Nanobody design against the bacterial toxin RelE

The target is the addiction module toxin RelE: MRELLVSTLFKKDMKRAAKRGKDPAKLDRIINKIVAKEPLEFRHRPHRLSGDWTPCWECHIEPDWLLIWDEDEESVTLVRTGTHSDLFD

The starting nanobody, numbered sequentially along its chain: DVQLVESGGGLVQPGGSLRLSCAASGRTSSLKSMGWFRQAPGKEREFIGAILLESGLRYYAVSEKGRFTISRDNSKNTLYLQMNSLRPEDTAVYYCAASTSPSIFSRILGYAYWGQGTLVTVSS

All structures and binding outcomes here are computed predictions, not assay results.

1. With S29F, predicted binding remains comparable to that of the parent sequence, here the starting nanobody. Neither serine nor phenylalanine at this CDR1 position makes lasting contact with RelE, and Ser29 stays.

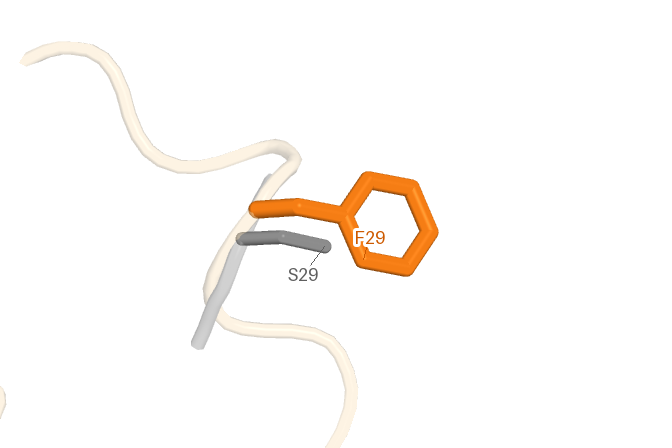
S29F, with the old side chain gray and the new one orange; target residues, blue in other close-ups, are too distant to draw. Only one of the repeated predictions is pictured each time, with dashes for its possible hydrogen bonds; a bond that most other predictions lack is treated as absent in the text.

2. For R58T, the computed effect on binding is strongly unfavorable. Arg58 in CDR2 forms a main-chain hydrogen bond with target Leu4, whereas the threonine design cannot be placed reliably. Threonine has the same backbone groups, so that bond alone does not explain the loss.

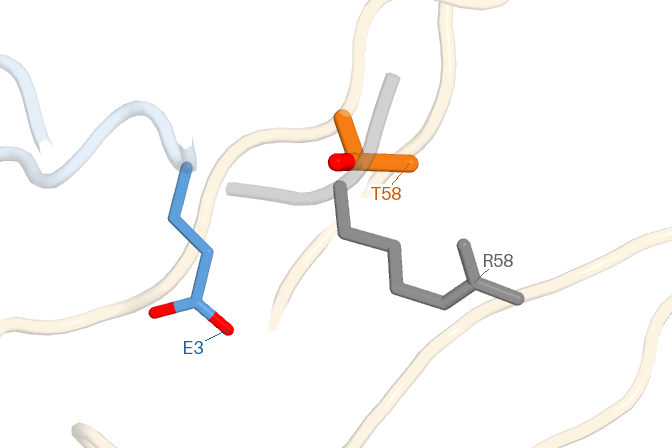
R58T beside target Glu3.

3. The complex bearing L57W/S103M is predicted to be much looser. In the parent sequence, Leu57 rests against target Met1 and Ser103 hydrogen-bonds to target Asp28. Tryptophan adds bulk and methionine lacks the hydroxyl, but no dependable structure emerges, and neither replacement can be blamed alone.

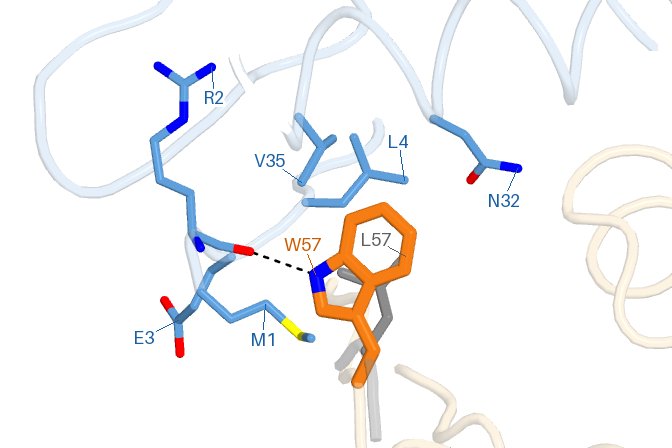
L57W with target Met1, Leu4, Asn32 and Val35.

4. After S55Y, predicted affinity is lower. Both the serine and the larger tyrosine in CDR2 only graze target Met1, so the contacts leave the drop unexplained.

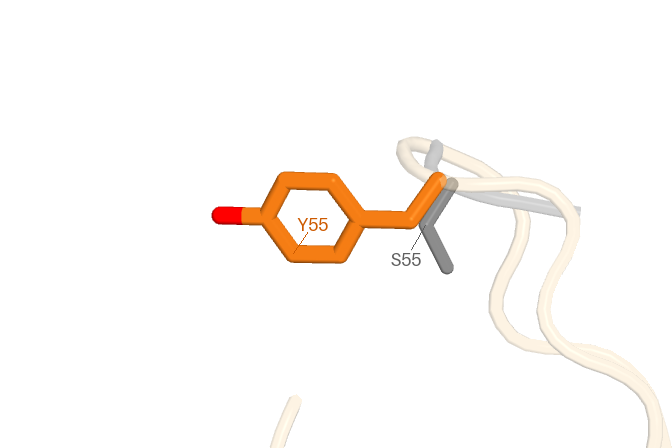
S55Y, with no target residue near enough to draw.

5. With G56I/I108N, modelled binding deteriorates. The binder's Gly56 brushes target Met1 and its Ile108 lies against target Met14, but the new design's placement is uncertain. Lost glycine flexibility, a polar amide in a hydrophobic contact, or both could be responsible.

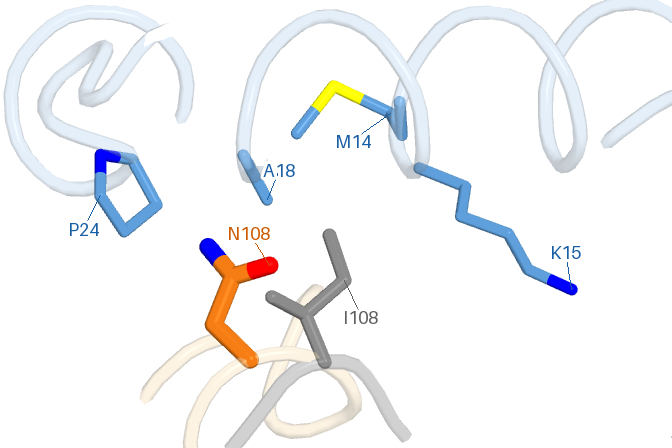
I108N with target Met14, Lys15, Ala18 and Pro24.

6. For L57K, the prediction is strongly unfavorable. Leucine gives target Met1 a nonpolar partner, while the lysine design finds no convincing binding mode. This spot probably tolerates a positive charge poorly.

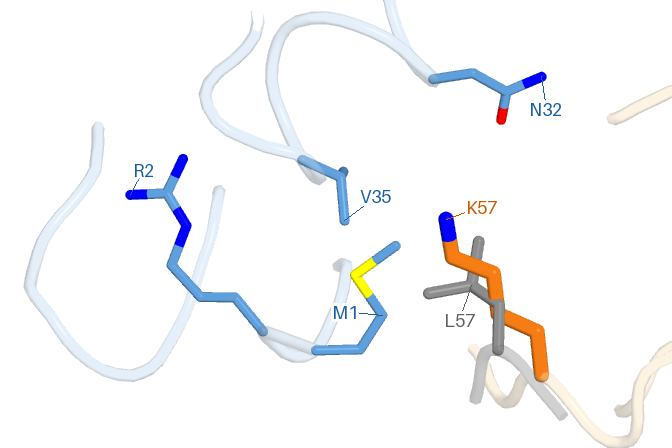
L57K with target Met1, Arg2, Asn32 and Val35.

7. The complex with S103R/I104K is expected to be far looser. The parent sequence has Ser103 hydrogen-bonded to target Asp28 and Ile104 against target Leu4 and Ile31. Two long cations may suit this partly hydrophobic surface badly, though there is no reliable model and their effects are not separated.

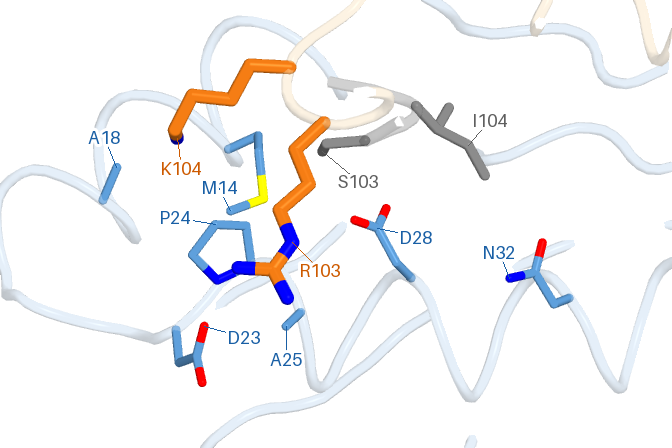
S103R/I104K laid onto the earlier design's pose, near target Met14, Pro24, Asp28 and Asn32.

8. After F105I, computed affinity is about the same. Phe105 in CDR3 sits among target Phe10, Met14, Leu27, Ile31 and Leu78. Isoleucine keeps all but Leu78 and adds target Pro24 and Asp28, including a backbone hydrogen bond to the latter, while binder Ile108 leaves target Met14. Gains and losses apparently balance, and Phe105 stays.

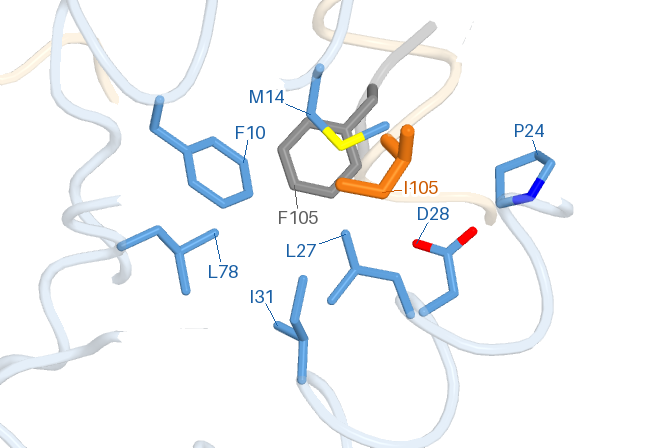
F105I among target Phe10, Met14, Leu27, Asp28 and Ile31.

9. With F105Y, predicted binding weakens. Tyrosine keeps target Met14 and Leu27 and reaches Pro24, but gives up Phe10, Ile31 and Leu78. Its hydroxyl is plausibly costly to bury in this hydrophobic patch.

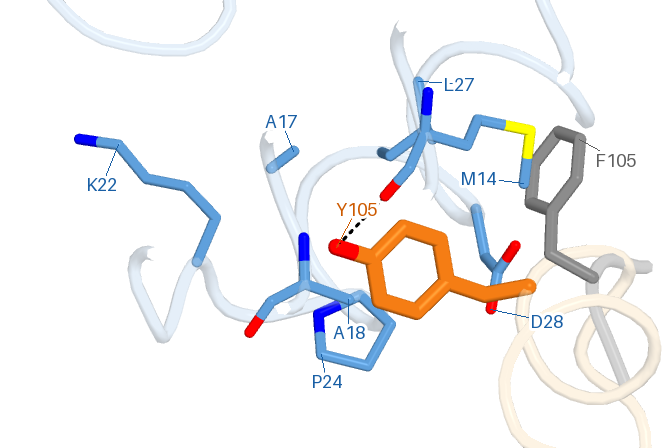
F105Y with target Met14, Pro24 and Leu27.

10. For F105W/Y111Q, the computed call is favorable, and this design becomes the parent sequence. Trp105 keeps target Met14 and Leu27, trading Phe10, Ile31 and Leu78 for Ala17, Ala18, Pro24 and Trp65, while binder Ile104 leaves target Leu4. Binder position 111 has no stable contact before or after. The broad indole may cover the patch better, but the gain belongs to the pair.

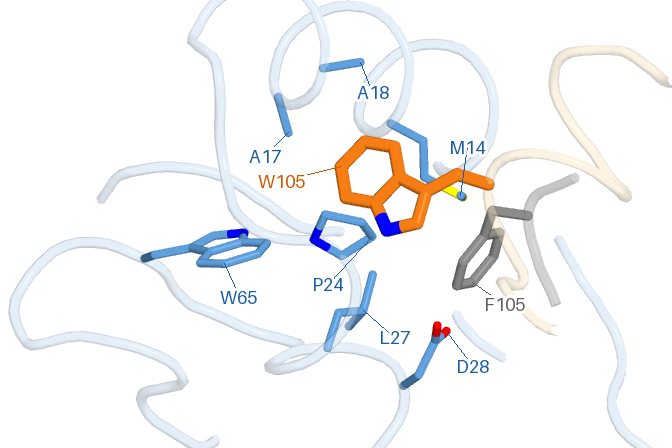
F105W among target Met14, Ala17, Ala18, Pro24, Leu27 and Trp65.

11. The complex bearing R58N/S103K is predicted to be much looser. In the current parent sequence, Arg58 forms a salt bridge with target Glu3 besides its backbone bond to Leu4, and Ser103 still bonds to target Asp28. The new design has no trustworthy placement, and either replacement could be the cause.

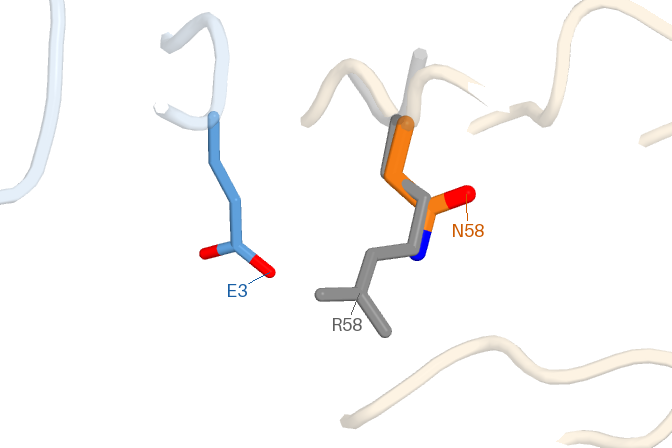
R58N laid onto the earlier design's pose, beside target Glu3.

12. After K32N, predicted affinity is much higher, and the replacement is carried forward. Neither residue at this CDR1 position steadily touches RelE. Elsewhere, binder Leu57, Ser103 and Ile104 gain contacts with target Leu4, Pro24 and Leu27, respectively. The effect appears indirect, perhaps through how the neighboring loops settle.

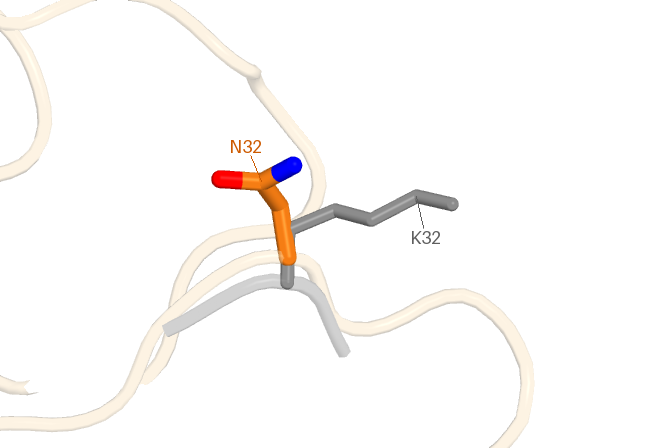
K32N, with no target residue near enough to draw.

13. With R107L, modelled binding improves, giving a new parent sequence. Arg107 in CDR3 forms a salt bridge with target Asp28, whereas leucine has no lasting contact. Binder Ile104 also loses target Met14, Leu27 and a backbone bond to Asp28. In exchange, binder Tyr59 and Trp105 reach target Val6, and Trp105 meets target Phe10. This nonpolar packing may outweigh the losses.

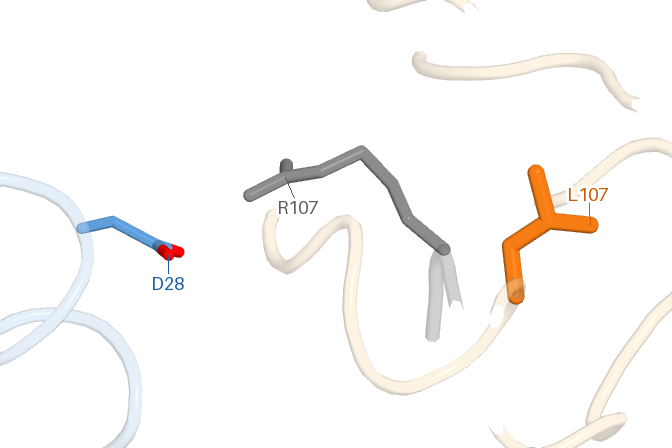
R107L beside target Asp28.

14. For I108Y, the prediction is strongly unfavorable. Ile108 now lies against target Lys11; tyrosine keeps that contact, adds target Val6 and hydrogen-bonds to the backbone of Ser7 and Lys11. Binder Tyr60 and Ile104 also gain contacts, but Phe47, Tyr59 and Ser103 lose target Lys11, Val6 and Pro24, respectively. The larger ring may displace more useful packing.

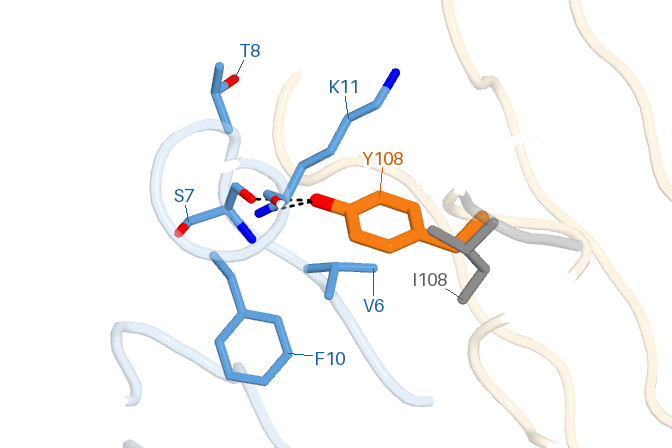
I108Y with target Val6, Ser7, Phe10 and Lys11.

15. The complex with S103R is expected to be far looser. Serine touches target Pro24, while arginine lies against Asp28 without a salt bridge. Binder Trp105 shifts from target Val6 and Phe10 to Ala17 and Ala18, and binder Tyr59 loses Val6, although Ile104 gains target Leu4. The long side chain probably pushes CDR3 into a poorer fit.

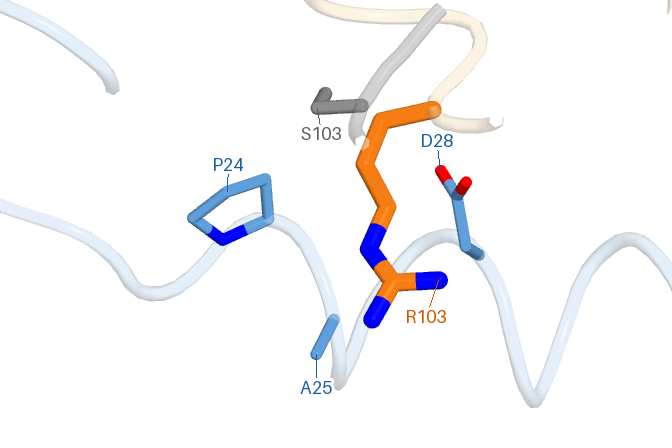
S103R with target Pro24, Ala25 and Asp28.

16. After L57T/Y59F, computed affinity is much lower. Thr57 only skims target Met1 and Leu4, which leucine covers, and Phe59 keeps target Leu4 but loses Val6. Binder Leu109 leaves target Met14, while Ser103 regains its hydrogen bond to target Asp28. Thinner hydrophobic packing is a plausible cause, with each replacement's share unknown.

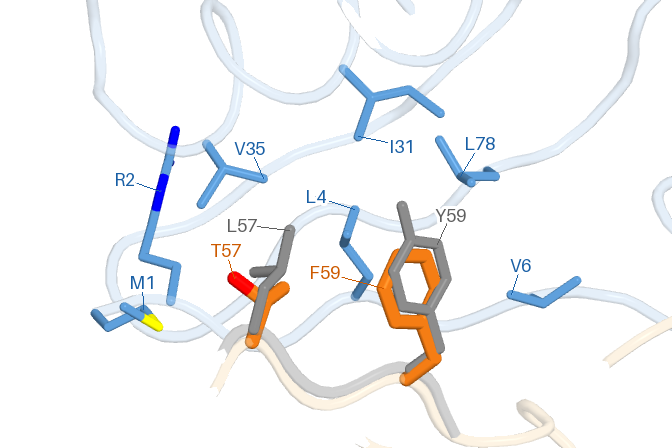
L57T/Y59F with target Met1, Leu4, Val6 and Ile31.

17. With R58Q, predicted binding remains comparable, and Arg58 stays. Glutamine gives up the salt bridge to target Glu3 but preserves the backbone bond to Leu4, suggesting that the charge pair contributes little.

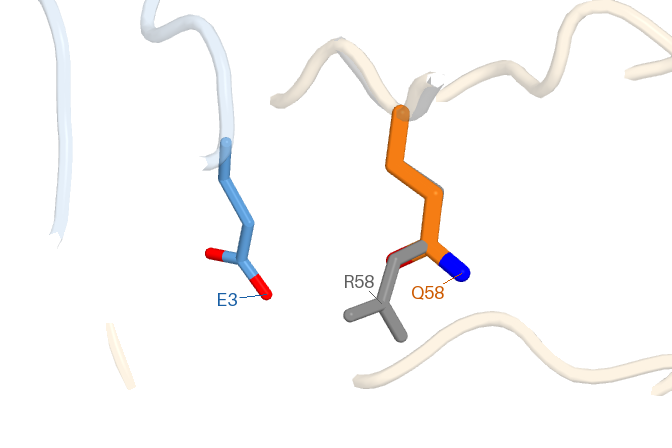
R58Q beside target Glu3.

The best design carries K32N/F105W/R107L/Y111Q and is predicted to bind far better than the start, with a confidently modelled interface: DVQLVESGGGLVQPGGSLRLSCAASGRTSSLNSMGWFRQAPGKEREFIGAILLESGLRYYAVSEKGRFTISRDNSKNTLYLQMNSLRPEDTAVYYCAASTSPSIWSLILGQAYWGQGTLVTVSS

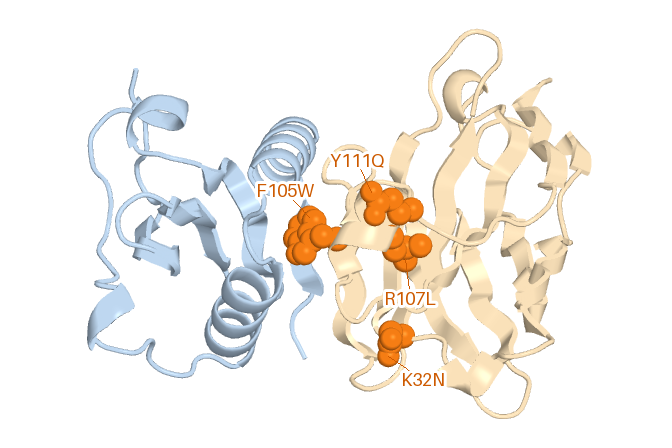
The final complex, with the target pale blue, the binder pale orange and the side chains changed from the start as orange spheres.

The predictions favor a binder that pairs with RelE's N-terminal strand and covers the hydrophobic face of its helices. Along the strand, binder Arg58, Tyr60 and Val62 form backbone hydrogen bonds with target Leu4 and Val6, while binder Leu57 and Tyr59 cover target Met1, Leu4 and Val6. Keeping that leucine and tyrosine is favored. Position 58 accepts arginine or glutamine.

On the helices, the models prefer a hydrophobic residue at binder position 105. In the best design, tryptophan there contacts target Val6, Phe10, Met14, Leu27 and Leu78 and hydrogen-bonds to Asp28. The binder's small Ser103 meets target Pro24, and its aliphatic Ile108 and Leu109 cover target Lys11, Met14 and Lys15. Binder Asn32 and Leu107 are favored without steady contacts of their own.

The predictions argue against lysine at binder position 57, threonine at 58, arginine at 103, and tyrosine at 55, 105 or 108. Overall, they appear to reward backbone pairing and well-fitted nonpolar packing more than salt bridges or extra side-chain hydrogen bonds.